The target is a polymerase beta nucleotidyltransferase domain-containing protein from Bacillota.

Target sequence: MEQAIISINEIKTKLFPIFENAPVYRAILFGSYAKGNPTNISDIDILIDSKGELLNIDFYGVLEDITTQLGKCVDLFEITELKNNSAMQSVIEQEGIVLYDRQR

Starting minibinder: NNENEEYSEEEIAIKLMKFLRYLLRLAERKPEALSKEAVQFVKEMLRELESGEIKITNEDFKQVKNLPPMEALAMLMKIRKKKKKKKQ

Folding the sequences together gives this model.
Amino acid sequence: MEQAIISINEIKTKLFPIFENAPVYRAILFGSYAKGNPTNISDIDILIDSKGELLNIDFYGVLEDITTQLGKCVDLFEITELKNNSAMQSVIEQEGIVLYDRQR
Amino acid sequence: NNENEEYSEEEIAIKLMKFLRYLLRLAERKPEALSKEAVQFVKEMLRELESGEIKITNEDFKQVKNLPPMEALAMLMKIRKKKKKKKQ
């Protein structure tokens, strides 16, 4: 398990090919890494917008690819999960950092 | 458009190994998420997929690919049982 705290720029660079090769349209970092106060055991919290295309087994495949690439525990959420979680919506609005956006 | 795409057996094995590794990580973080039996199954099926001892066809994979994770796990357990019985 990697002990070092990974930088946001390194996260962007390492995850770019994973997002490019999956139906991920936007990815947003939130939580302690986005706030700038992670510890060496902090999870990396990522929200993705897949427009409903990344489902079930394929969702967990992307999660495993991200986890393997970063060597850190990752919590991955799909944007439809925010529908029922106004607290998480607020956190992402206040502190979210865009990792990937293919809609340009 | 990707919903009806067929995969090679190698691609299926890779997809399933990633899912099974996710389940092991889940069990490490949340010990109550999987029973002891389920964890043992996941470890055994991972080894069998890695070695090629078990092969999952497109017909098998269709039963699993669109299920939520615990239902997918239960279906994989059923599929493996059927394959083990045929080898006897």

All structures and binding effects here are model predictions, and experiments might show otherwise.

## Step 1: K18Y, F19L, A72M

In the K18Y, F19L, A72M variant, the binder's predicted hold on the target is far weaker. In binder helix 1, Lys18 lies against target Gly61, Glu64 and Asp65, forming a salt bridge with the last. Tyrosine reaches target Tyr60 but gives up that bridge, a plausible cost. Binder Leu19 keeps the contacts of Phe19, and Met72 adds packing on target Asn56 and Ile57. No single substitution can be blamed, and the starting design remains the baseline.

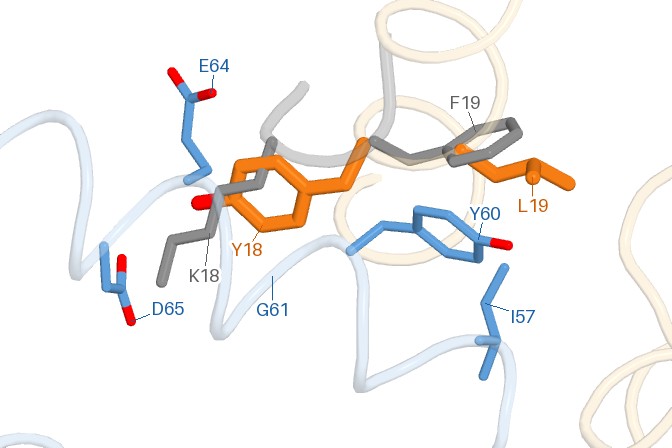
K18Y and F19L near target Ile57, Tyr60, Glu64 and Asp65, with old side chains gray, new ones orange and target residues blue. In every panel, a dashed line is a polar contact in that particular model; the text follows the consensus of the predictions, so the two can differ.

## Step 2: F19H, K65H, L67G

Variant F19H, K65H, L67G shows a large loss of predicted affinity. It has no reliable docked position, so its contacts are unknown. Histidine may be too polar to replace binder Phe19 against target Ile57 and Tyr60, and glycine may loosen the binder's loop at 67.

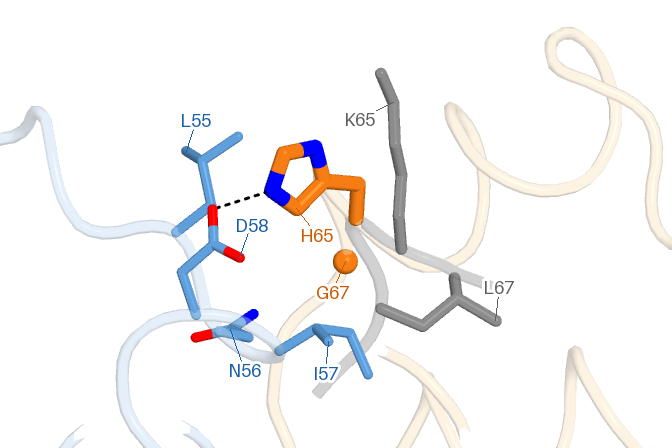
K65H and L67G beside target Leu55, Asn56, Ile57 and Asp58.

## Step 3: K15G, F19L, R21V

Together, K15G, F19L and R21V are predicted to fall far below the baseline. The model cannot place this binder with confidence. Binder Lys15 pairs with target Asp58 in the baseline, and Arg21 rests on target Glu64. Removing both positive charges and an aromatic ring probably leaves helix 1 a poorer match.

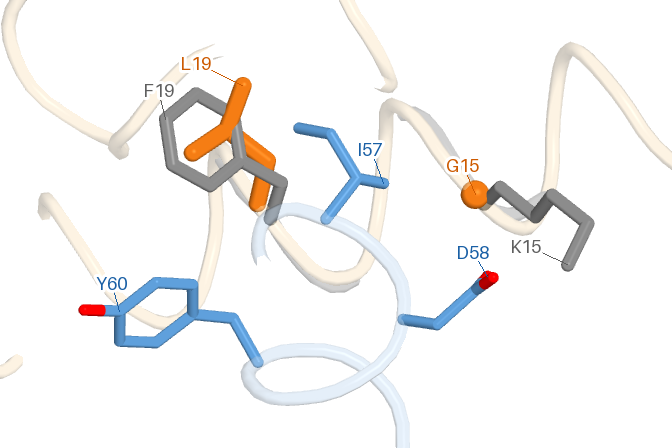
F19L and K15G overlaid on the baseline pose, with target Ile57, Asp58 and Tyr60.

## Step 4: P68G

With P68G, the modelled hold is about the same. Either loop residue only grazes target Asn56, and a backbone hydrogen bond between binder Asn66 and that residue disappears at no evident cost. The baseline keeps proline.

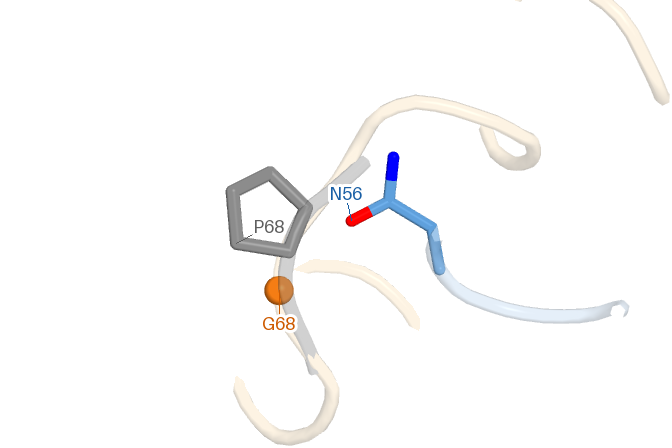
P68G next to target Asn56.

## Step 5: K18Y, N66D, P69K

Variant K18Y, N66D, P69K brings a steep drop in predicted affinity, and no dependable pose emerges. The binder gives up the lysine that pairs with target Asp65 and puts charges beside target Asn56 and Tyr60. Any of these could contribute, and none is kept.

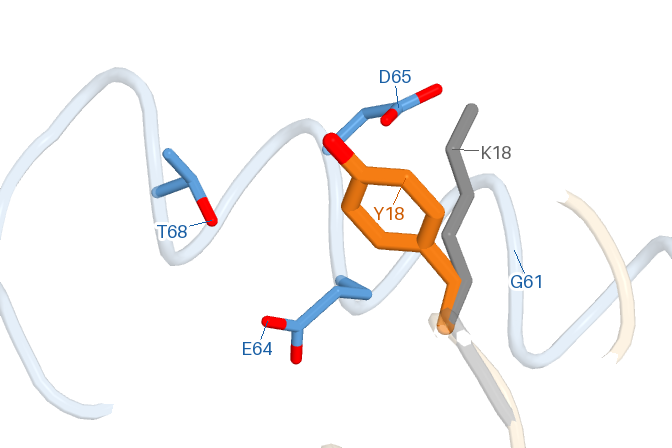
K18Y overlaid on the baseline pose, with target Gly61, Glu64, Asp65 and Thr68.

## Step 6: A72M

A72M alone is a predicted improvement on the baseline. In binder helix 4, Ala72 scarcely reaches target Ile57, whereas the long, flexible methionine packs on both Asn56 and Ile57, probably burying more nonpolar surface. Binder Arg29 gains a salt bridge to target Asp43 and contact with Cys73. Binder Lys65 gains a backbone hydrogen bond to target Ile57, while Asn66 loses one to target Asn56.

A72M is carried forward. Its companions in step 1 apparently masked a useful substitution.

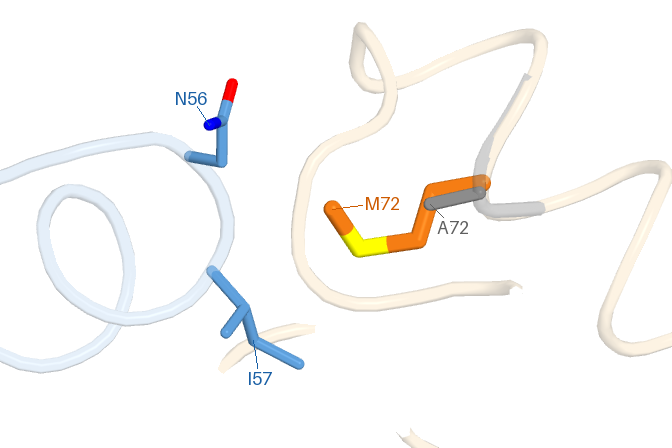
A72M with target Asn56 and Ile57.

## Step 7: Y22A

In the Y22A variant, the predicted hold is stronger. Tyr22 of binder helix 1 touches target Tyr60 and Leu63, while alanine retains only Tyr60. Elsewhere, binder Asn2, Lys65 and Asn66 settle against target Leu55, though a hydrogen bond to target Asn56 goes. Removing the bulky ring may let the binder seat better overall. Y22A joins the baseline.

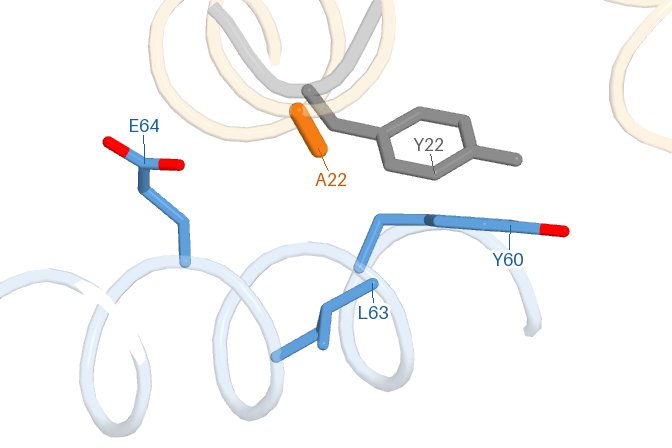
Y22A among target Tyr60, Leu63 and Glu64.

## Step 8: F61Y

Variant F61Y gives a large predicted affinity loss and is dropped. Either ring, on binder helix 3, contacts target Ile57, but the added hydroxyl may be hard to accommodate beside that nonpolar side chain. Although binder Leu16 now reaches Ile57, Lys65 loses its backbone bond there and its contact with target Leu55.

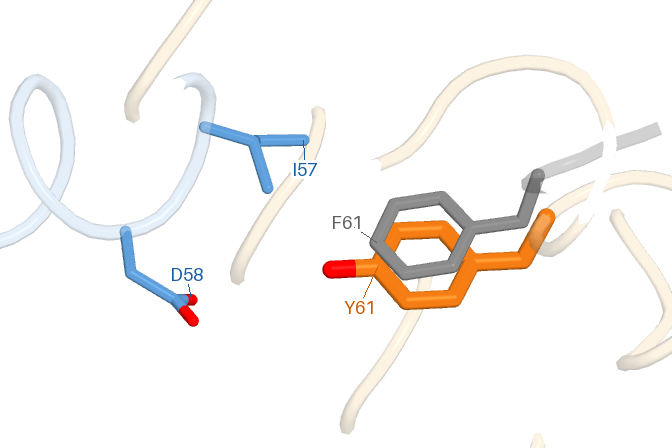
F61Y beside target Ile57 and Asp58.

## Step 9: E3N, S8T, F61I

The combination E3N, S8T, F61I is a large predicted regression, so the baseline stands. Neither Asn3 nor Thr8 of the binder makes a lasting target contact. The smaller Ile61 only brushes target Ile57, and binder Asn66 loses its packing on target Leu55 and a hydrogen bond to Asn56. Looser packing around this patch may be responsible.

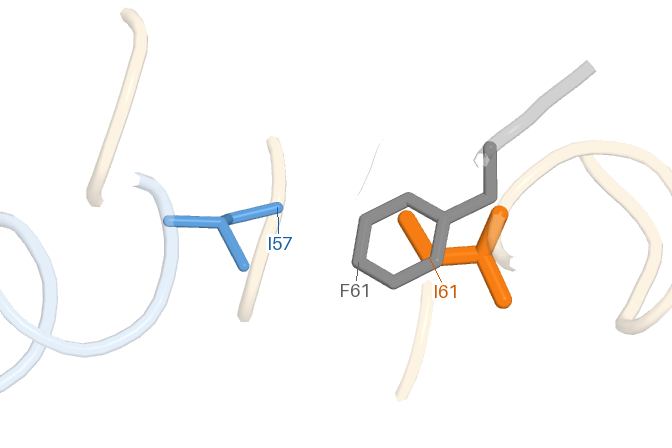
F61I with target Ile57.

## Step 10: P69A

P69A leaves the predicted hold essentially unchanged. Proline and alanine both rest on target Tyr60 from binder helix 4, suggesting that a small nonpolar side chain suffices. Pro69 stays.

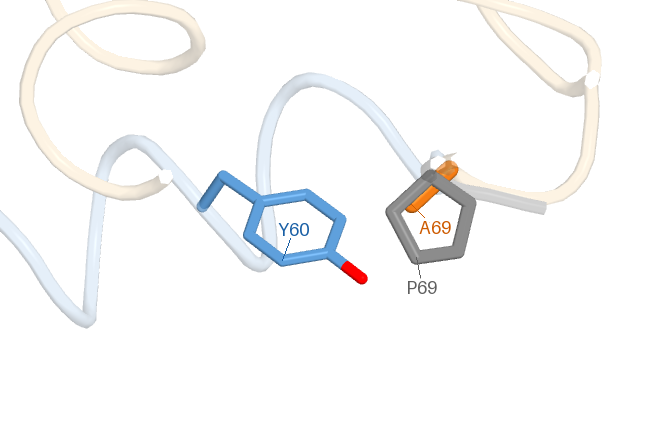
P69A next to target Tyr60.

## Step 11: K18I

Variant K18I shows a sharp loss of computed affinity. Isoleucine touches target Tyr60 and Glu64 but cannot form the salt bridge to Asp65. Binder Arg21 also leaves target Glu64, and Arg25 loses its bridge to that residue. Lys18, which is retained, appears to position a whole charged network, consistent with the two K18Y variants.

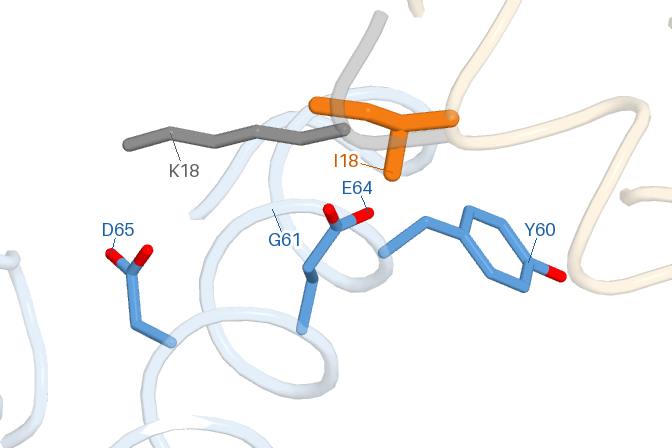
K18I among target Tyr60, Gly61, Glu64 and Asp65.

## Step 12: E3W, F61I, N66Y

With E3W, F61I and N66Y, predicted binding falls far short of the baseline. Binder Trp3 hardly meets target Asp58, and Ile61 again makes little contact with target Ile57. Binder Tyr66 still lies on target Leu55 but lacks asparagine's hydrogen bonds to Asn56, and the backbone bond from binder Lys65 is also lost. The missing bonds may matter, though the causes cannot be separated.

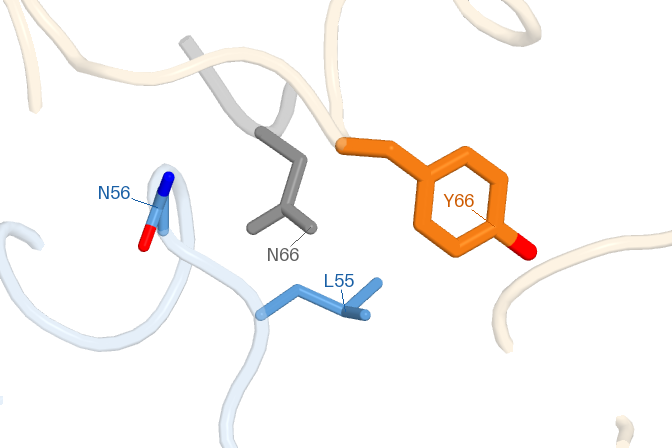
N66Y beside target Leu55 and Asn56.

## Step 13: L16N, F19V, R25K

In the L16N, F19V, R25K variant, the expected hold is much weaker, with no trustworthy pose to inspect. Binder helix 1 loses nonpolar bulk facing target Ile57 and Tyr60. Lysine may also fail to reproduce the contacts of binder Arg25 with target Glu64, Thr67 and Thr68. The baseline is unchanged.

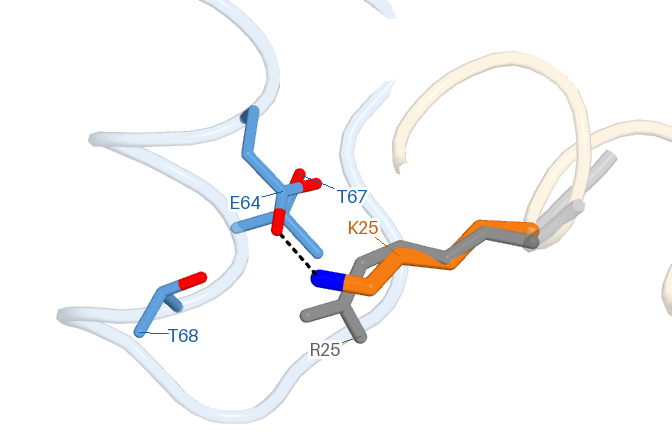
R25K with target Glu64, Thr67 and Thr68.

## Step 14: K65E

Variant K65E is roughly level in predicted affinity and is not adopted at this step. On binder helix 3, glutamate preserves the contact with target Leu55 and the backbone bond to Ile57, and adds packing on Ile57. Charge reversal is probably tolerated because none of these contacts needs a charge.

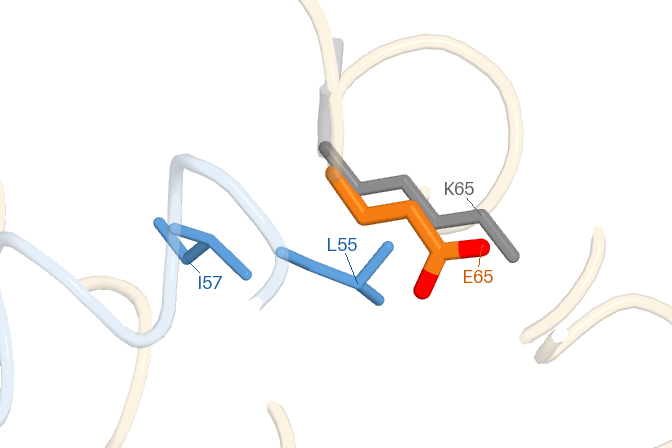
K65E near target Leu55 and Ile57.

## Step 15: N66L

N66L is a predicted regression from the baseline. Leucine maintains the loop's contact with target Leu55 and the hydrogen bond made by its own backbone, but its side chain cannot bond to the backbone of target Asn56. Binder Asn2 and Lys65 also leave Leu55. Asn66 stays, its amide apparently helping to anchor the loop.

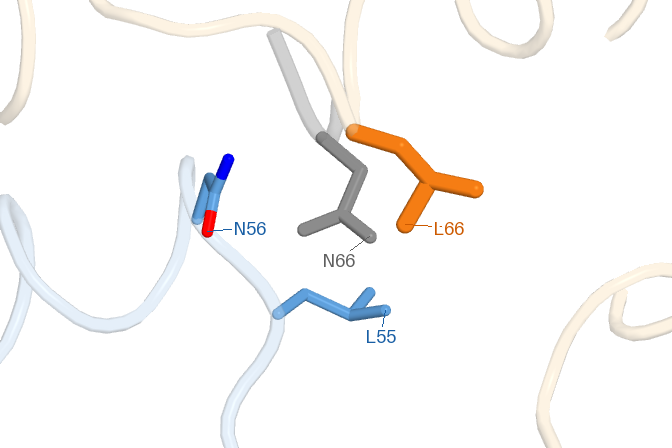
N66L beside target Leu55 and Asn56.

## Step 16: E9Q, F61I, K65E

In the E9Q, F61I, K65E variant, the predicted hold is stronger, and all three are kept. Binder Gln9 has no stable target contact. This time Ile61 packs against target Ile57, as do binder Lys15, Leu16 and Glu65, while Phe19 withdraws from it. Glu65 makes backbone bonds with both target Asn56 and Ile57.

K65E alone is neutral, and F61I appears in two much poorer variants, so the substitutions may depend on one another. None can take the credit alone.

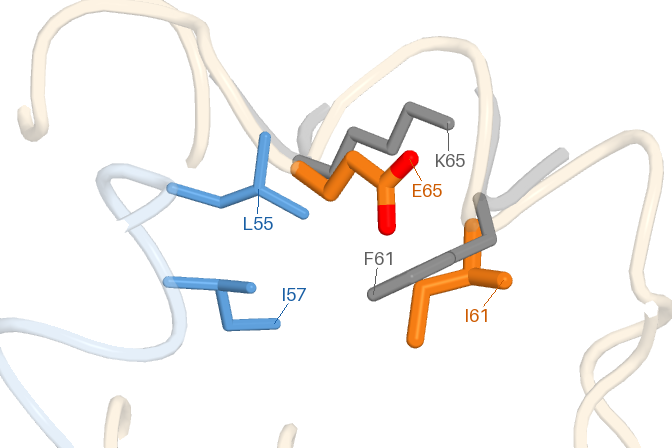
K65E and F61I with target Leu55 and Ile57.

## What the predictions favor

The best design carries E9Q, Y22A, F61I, K65E and A72M, and is predicted to bind far better than the start.

Final sequence: NNENEEYSQEEIAIKLMKFLRALLRLAERKPEALSKEAVQFVKEMLRELESGEIKITNEDIKQVENLPPMEMLAMLMKIRKKKKKKKQ

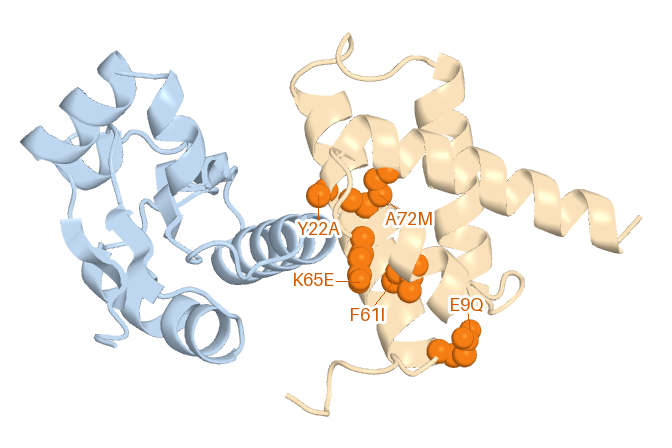
The final complex, with the target pale blue, the binder pale orange and side chains changed from the start as orange spheres.

The predictions favor nonpolar packing around target Ile57, with methionine at binder position 72 and phenylalanine or, in a suitable context, isoleucine at 61. Against target Tyr60, they favor small binder residues at 22 and 69 alongside Phe19, although Phe19 is never varied alone.

They also favor positive side chains along helix 1: binder Lys15, Lys18, Arg25 and Arg29 pair with target Asp58, Asp65, Glu64 and Asp43/Asp75, respectively, with the clearest evidence for Lys18. Beside target Leu55 and Asn56, binder position 66 prefers a hydrogen-bonding asparagine, while 65 bonds through its backbone and accepts either charge.

The substitutions to avoid, by these predictions, are those that remove the charge at binder position 18, put tyrosine at 22 or 61, or trade the amide at 66 for a hydrophobic side chain.